The target was a four helix bundle protein from Candidatus Peregrinibacteria, possibly one domain of it.

Target sequence: MAFASFEDIEAWKEARSLMRLVRKFTKRAVAKKDWAWADQISRATVSIMANIAEGNDATTNPEFIMFLGYAKRSAAEVRSLLYPGLDDGYVLEKEFEEASAMTKKIGAQLAKLMRYLHEHTKPNRIGTSKPATPLPSYQATNISCN

Starting binder sequence: HPISYEEAKSLWMEAWELFDELEALLDRYEEEEEEARREAEEDEEDEDEDEEEFLEELRRANRRRIRRIRRIMRALLKIIDELDELMDQ

In silico complex, binder last:
Amino acid sequence: MAFASFEDIEAWKEARSLMRLVRKFTKRAVAKKDWAWADQISRATVSIMANIAEGNDATTNPEFIMFLGYAKRSAAEVRSLLYPGLDDGYVLEKEFEEASAMTKKIGAQLAKLMRYLHEHTKPNRIGTSKPATPLPSYQATNISCN
Amino acid sequence: HPISYEEAKSLWMEAWELFDELEALLDRYEEEEEEARREAEEDEEDEDEDEEEFLEELRRANRRRIRRIRRIMRALLKIIDELDELMDQ
């Protein structure tokens, strides 16, 4: 069942909360003139929300899944960037634990939604009047669904 | 290419202002959604032959909200892209 709006998607709500923490981290990093780290983590965080919103507007479940995959990759990138943030003092120990947990939760929520959409994807794009060309390299076992 | 501290700080201040705008917009939409849900729960007898038209209006309103949020997010990404270009990634 498609969601009425992207604001109802749990992963989007969690990403909004993560964005509030990341803003605090970027202020500390910018104060120490670490523009590169602040840029990278801000881009990754905004990309989570943007890709979820873009995917929710998609016309097909496979397209929606594709955007959710991008969002999931961005969440993993945020988690990866928390480590140098901790090392350099932009992210405090308690904040690292909180933000890291949030990125893992986002990833799990996105994976769950992607699995739901995959299980509810009709073969109508393949079952239309267009002849289906077998995809000998179709990677149904590809976990990225990209 | 190192960038001046004042230039980078100015761009980040703009980005943080856009984050504040996004938060305010999202808060307003959350309040509007809660009000709409409460009104729907109070009057279930309004569901008749106009249901399809009502749902289509909700879809249009949702698409307008998405466009406004995307505009702010795009502006944020543009500022971040400008920072990225200045840092010579």
């Amino acid at each position: 069942m498609a969601f009425a709006s992207f604001e109802d998607i749990e992963a989007w709500k969690e990403a909004r909360s993560l964005m509030r923490l990341v803003r605090k981290f970027t202020k500390r990093a910018v104060a120490k003139k670490d523009w590169a780290w602040a840029d990278q983590i801000s881009r990754a965080t905004v990309s989570i929300m943007a890709n979820i919103a873009e995917g929710n507007d998609a016309t097909t479940n496979p397209e929606f899944i594709m955007f959710l995959g991008y969002a999931k990759r961005s969440a993993a990138e945020v988690r990866s960037l928390l480590y140098p943030g901790l090392d350099d003092g932009y992210v405090l120990e308690k904040e690292f634990e909180e933000a890291s947990a949030m990125t893992k939760k986002i990833g799990a929520q996105l994976a769950k939604l992607m699995r739901y959409l995959h299980e509810h994807t009709k073969p109508n794009r393949i079952g239309t009047s267009k002849p289906a060309t077998p995809l000998p390299s179709y990677q149904a076992t590809n976990i990225s669904c990209n | 290419h190192p960038i001046s501290y004042e230039e980078a700080k100015s761009l980040w201040m703009e980005a943080w202002e856009l984050f504040d705008e996004l938060e305010a917009l999202l808060d307003r939409y959350e309040e509007e959604e809660e009000e709409a849900r409460r009104e729907a729960e109070e009057d279930e007898e309004d569901e008749d032959e106009d249901e399809e038209e009502f749902l289509e209006e909700l879809r249009r309103a949702n698409r307008r909200r998405i466009r406004r949020i995307r505009r702010i997010m795009r502006a944020l990404l543009k500022i971040i892209d400008e920072l990225d270009e200045l840092m010579d990634q």

All structures and binding outcomes below were predicted by a model, and none was measured.

The first design, I3L, was far inferior to the starting binder by the score. Ile3, in the binder's first helix, had rested against the target's Trp35, and with leucine the model found no reliable pose. The two side chains differ only in branching, so shape may have mattered, though this one contact hardly explains such a large loss.

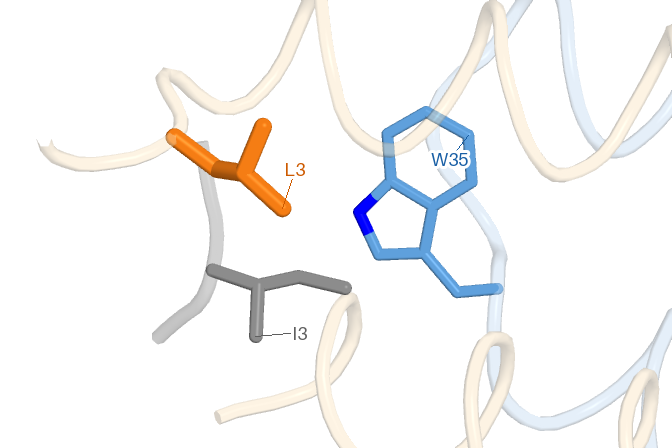
I3L overlaid on the parent's pose beside Trp35, with the old side chain gray, the new one orange and target residues blue. Throughout, dashed lines are the polar contacts of just the one model drawn; a bond that most other predictions lack is treated as absent in the text.

D81S, in the second helix, also came out far inferior. Asp81 had made no consistent contact with the target, yet the serine variant could not be placed with confidence. The substitution removed a negative charge near the target's Arg43, but the contacts offered no clear explanation.

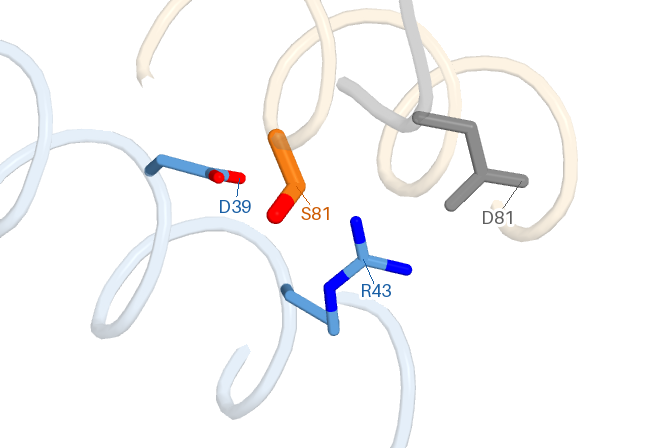
D81S overlaid on the parent's pose, with the target's Asp39 and Arg43.

At the same position, D81E was inferior by the score, and its pose was uncertain too. Glutamate kept the charge while extending it by one carbon. Since it fell less far than serine, charge may have helped, but aspartate's shorter reach apparently mattered as well. The starting binder remained the parent.

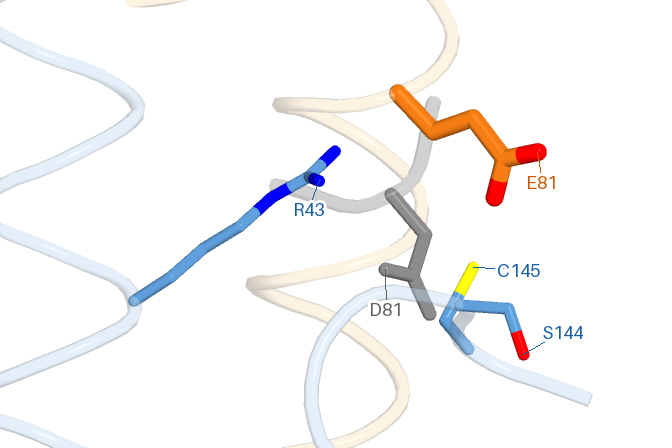
D81E with the target's Arg43, Ser144 and Cys145.

The M87Y design scored as far inferior. Near the end of the second helix, Met87 had lain against the target's Trp35, Ala36 and Asp39, whereas tyrosine gave no dependable binding mode. A flexible methionine can mold itself to such a surface, and a rigid, wider ring probably could not.

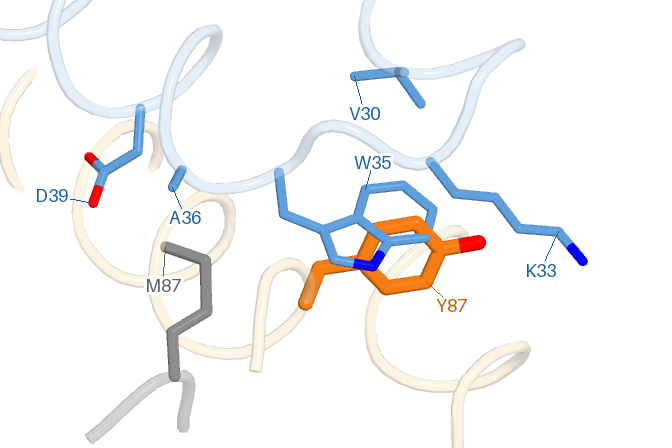
M87Y overlaid on the parent's pose, with the target's Trp35, Ala36 and Asp39.

I80L was superior by the score and became the parent. In the second helix, Ile80 had touched the target's Ser42 and Arg43. Leucine kept both, reached Asp39 and added a backbone hydrogen bond with Arg43, while the binder's Glu23 lost contact with the target's Met19. Branching farther from the backbone likely let leucine fit this stretch of helix more closely.

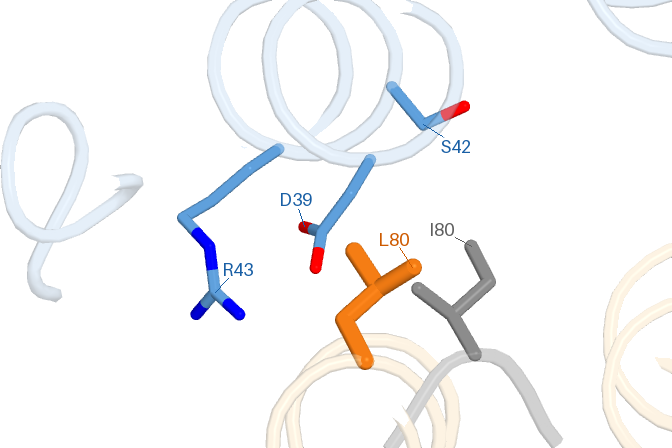
I80L with the target's Asp39, Ser42 and Arg43.

Relative to that new parent, W12A was far inferior. The binder's Trp12, in the first helix, had covered the target's Thr26, Val30, Trp35, Ala38, Asp39 and Ser42. Alanine's methyl group could replace very little of that buried surface, which probably explains why no convincing complex emerged.

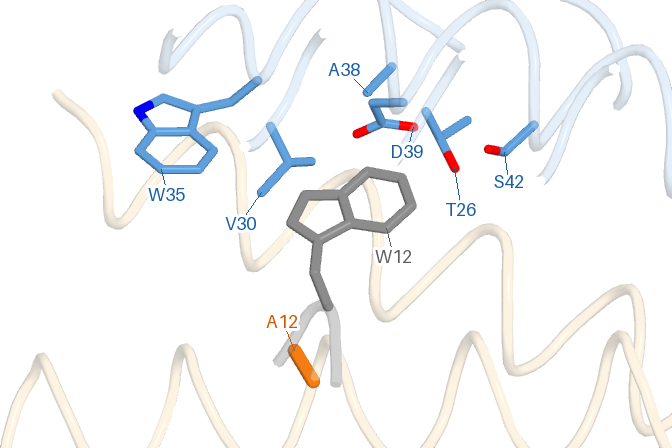
W12A overlaid on the parent's pose, with target residues including Thr26, Val30 and Trp35.

E30Q left the score essentially unchanged, so the parent was retained. Glu30, in the first helix, had formed a salt bridge with the target's Arg16, which glutamine only grazed. That ion pair seemed dispensable, at least when a polar side chain of similar size took its place.

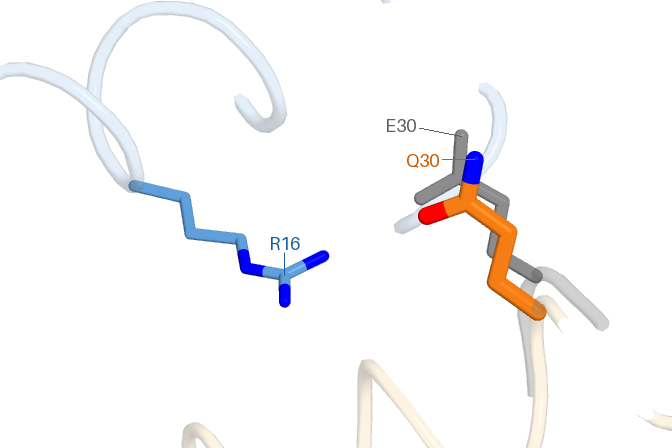
E30Q beside the target's Arg16.

The W12L substitution proved far inferior by the score. Leucine offered more hydrophobic bulk than alanine, but again the model could not settle on a pose. The target patch running from Thr26 to Ser42 appeared to need something as broad as tryptophan's flat double ring.

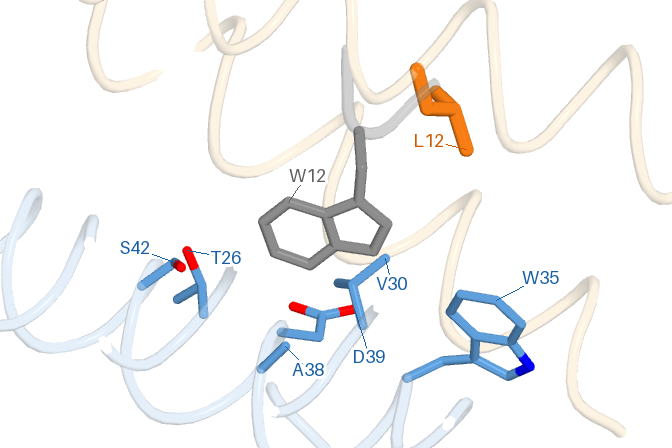
W12L overlaid on the parent's pose, with target residues including Trp35, Ala38 and Ser42.

With R70Y, the design was superior by the score and took over as the parent. Arg70, in the second helix, had formed salt bridges with the target's Glu54 and Asp57. Tyrosine gave these up and lay against Ala53 and Glu54.

Contacts also shifted along the binder's first helix. Lys9, Trp16 and Phe19 picked up the target's Trp35, Arg23 and Ser42, respectively, while Trp12 left Asp39 and Trp16 left Thr26 and Val30. The ring's packing, or this broader adjustment, may have outweighed the lost charge pairs.

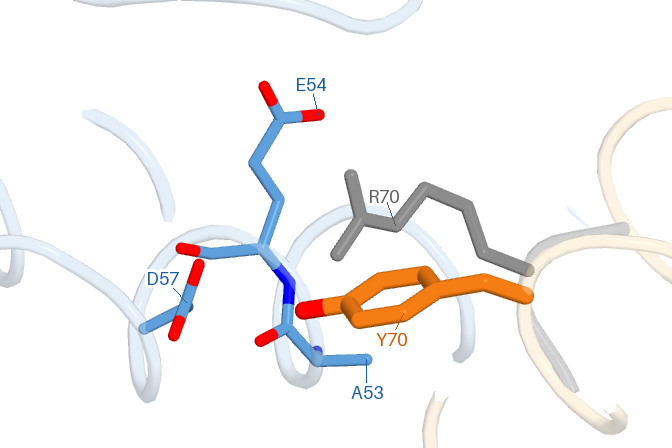
R70Y with the target's Ala53, Glu54 and Asp57.

By the score, L77M was inferior to the parent carrying Leu80 and Tyr70. Leu77, in the second helix, had sat against the target's Val46, and methionine touched both Val46 and Arg43. However, the binder's Lys9 lost the target's Trp35, and its Glu23 lost a salt bridge with Arg23. The longer side chain may have disturbed how the helices were seated.

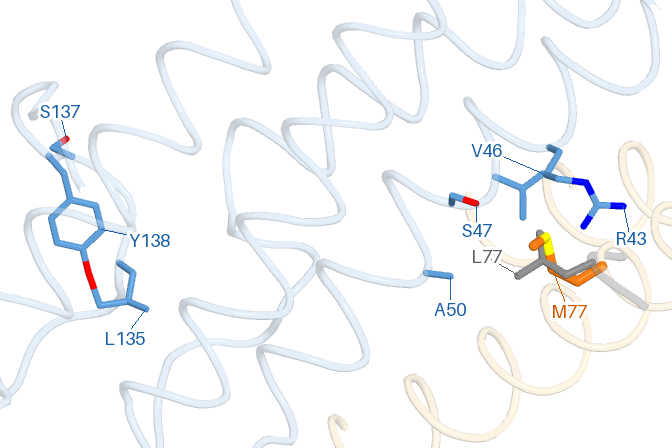
L77M with target residues including Arg43, Val46 and Ala50.

E30V turned out far inferior. The salt bridge from Glu30 to the target's Arg16 had no counterpart, as the variant lacked a trustworthy pose. Because glutamine had been tolerated earlier, lost charge alone was an unlikely cause. Valine is short, nonpolar and branched next to the backbone, so it may have suited neither the helix nor its charged surroundings.

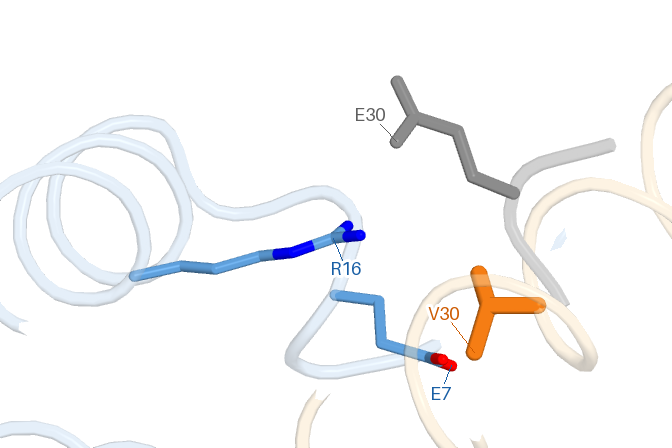
E30V overlaid on the parent's pose, with the target's Glu7 and Arg16.

For F54M, the score was inferior to the parent's. Neither phenylalanine nor methionine at this second-helix position made lasting contact with the target. Elsewhere, the binder's Ile3 gained the target's Trp35, while Lys9 lost it and Trp12 lost Ser42. Any effect was presumably indirect, perhaps through packing within the binder.

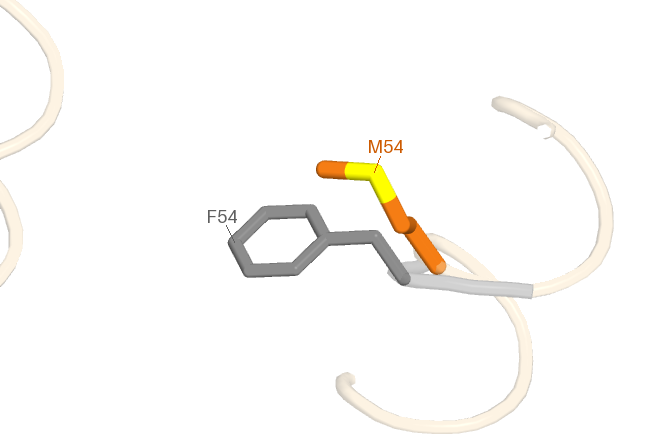
F54M with the old binder overlaid on the new pose and no target residue near enough to draw.

Adding a hydroxyl through F19Y made the design far inferior by the score. The binder's Phe19 had nestled among the target's Met19, Arg23, Ser42 and Val46, and tyrosine yielded no credible pose. In that largely nonpolar setting, the hydroxyl probably either clashed or was buried without a hydrogen-bonding partner.

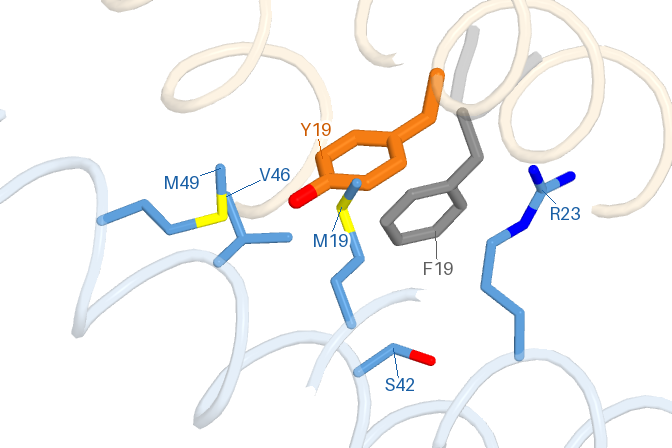
F19Y overlaid on the parent's pose, with target residues including Met19, Arg23 and Val46.

R37S was inferior as well. Position 37, in the first helix, had no stable target contact with either residue. The binder's Glu23 gained a salt bridge with the target's Arg16, but the Lys9, Trp16 and Phe19 contacts that had arrived with R70Y disappeared. Serine favors helices less than arginine does, which may have contributed, though the contacts did not establish a cause.

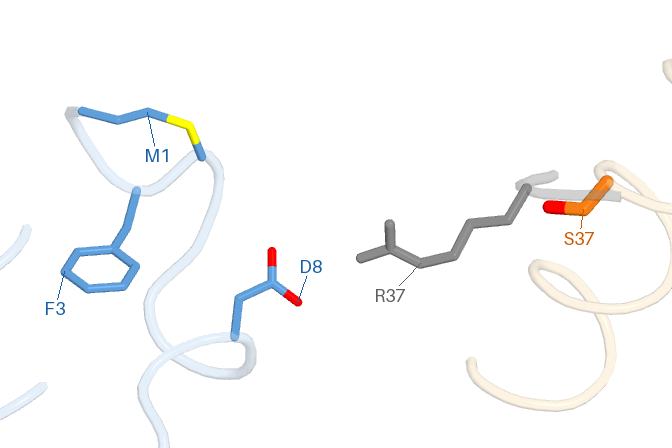
R37S with the target's Met1, Phe3 and Asp8.

Y70K gave a design superior by the score, and it became the parent. Tyrosine had packed against the target's Ala53 and Glu54. Lysine kept Ala53, reached Phe6 and restored the salt bridges with Glu54 and Asp57. Arginine had made those bridges too, so charge alone could not account for the ranking. Lysine's advantage may have been combining them with nonpolar packing along its slender chain.

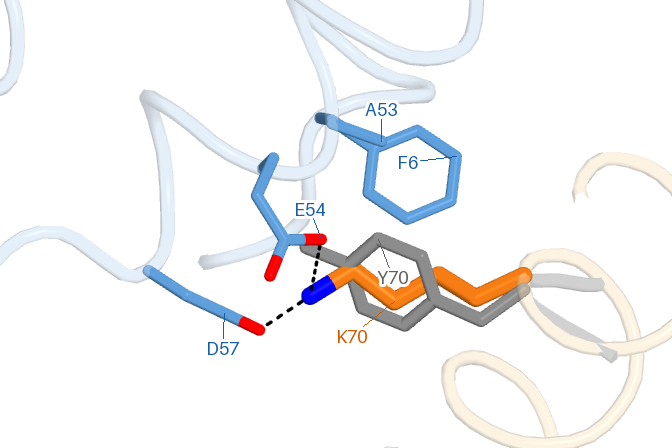
Y70K with the target's Phe6, Ala53, Glu54 and Asp57.

Compared with the parent carrying Leu80 and Lys70, L26M was far inferior. Leu26, in the first helix, had leaned on the target's Trp12 and Arg16, and methionine kept both while extending to Met49. Meanwhile the binder's Lys9 lost the target's Trp35, and its Glu23 lost Met19, although its Trp16 gained a hydrogen bond with Thr26. The extra length may have shifted the helix, but the size of the drop was not obvious from the contacts.

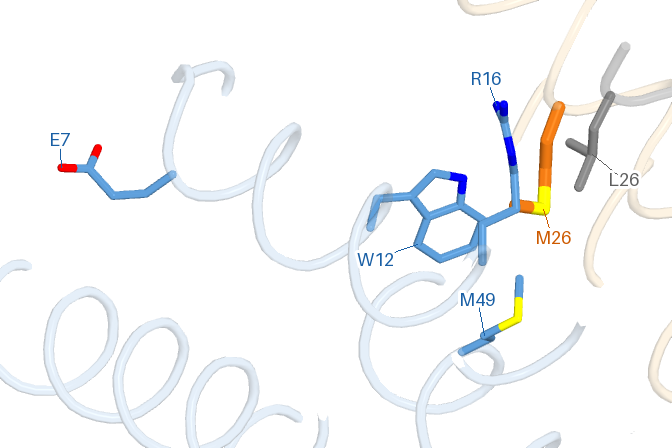
L26M with the target's Trp12, Arg16 and Met49.

The score marked L83I as inferior. Leu83, in the second helix, had touched the target's Asp39, and isoleucine no longer did so consistently. The binder's Lys9 and Phe19 also lost the target's Trp35 and Ser42, respectively. As at position 80, leucine's shape seemed better able to reach this surface.

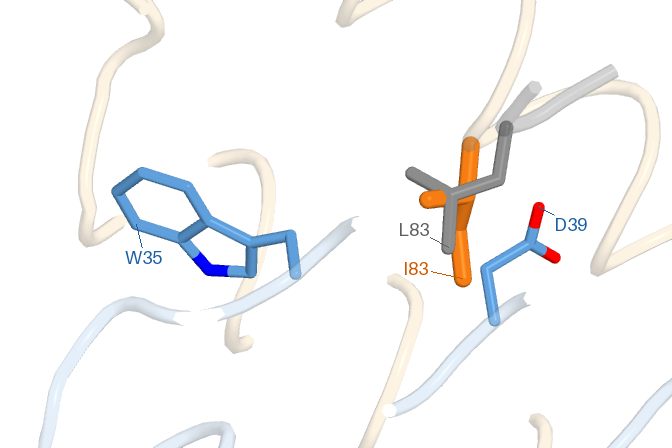
L83I with the target's Trp35 and Asp39.

The best design overall carried I80L and R70K, the latter reached by way of tyrosine. It was far superior to the starting binder by the score, and its interface was predicted with confidence.

Final binder sequence: HPISYEEAKSLWMEAWELFDELEALLDRYEEEEEEARREAEEDEEDEDEDEEEFLEELRRANRRRIRRIKRIMRALLKILDELDELMDQ

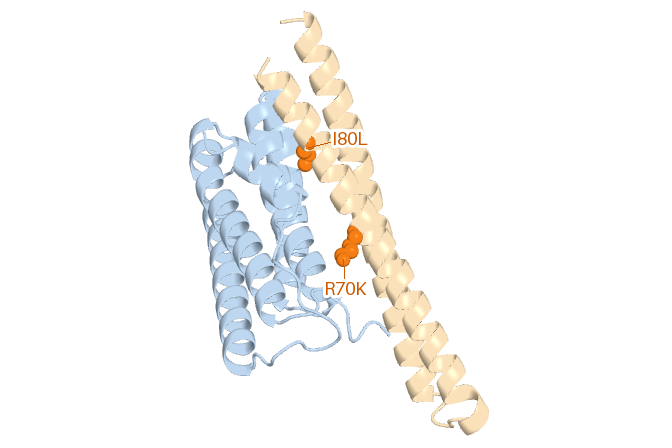
The final complex, with the target pale blue, the binder pale orange and the side chains that differ from the start as orange spheres.

The predictions favored a closely fitted hydrophobic face across both binder helices. On the first, that meant tryptophan at 12 over the target patch around Trp35, phenylalanine at 19 between the target's Met19 and Val46, and leucine at 26 against its Trp12 and Arg16. On the second, it meant leucines at 77, 80 and 83 along the target helix from Asp39 to Val46, with a flexible methionine at 87 beside Trp35.

Around that face, the model preferred complementary charges. Lysine at binder position 70 met the target's Glu54 and Asp57, and aspartate at 81 paired with Arg43 in the final complex. The binder's Asp20, Glu23 and Asp27 engaged the target's Arg16, Arg20 and Arg23, although those acids were never varied. Position 30 accepted either glutamate or glutamine.

The changes predicted to be worth avoiding were a smaller residue at binder position 12, tyrosine at 19 or 87, methionine at 26 or 77, valine at 30, isoleucine at 83, and serine or glutamate at 81. Ile3, Arg37 and Phe54 also did better than their replacements despite making no steady contact in the final complex, so the predictions favored caution even away from the binding face.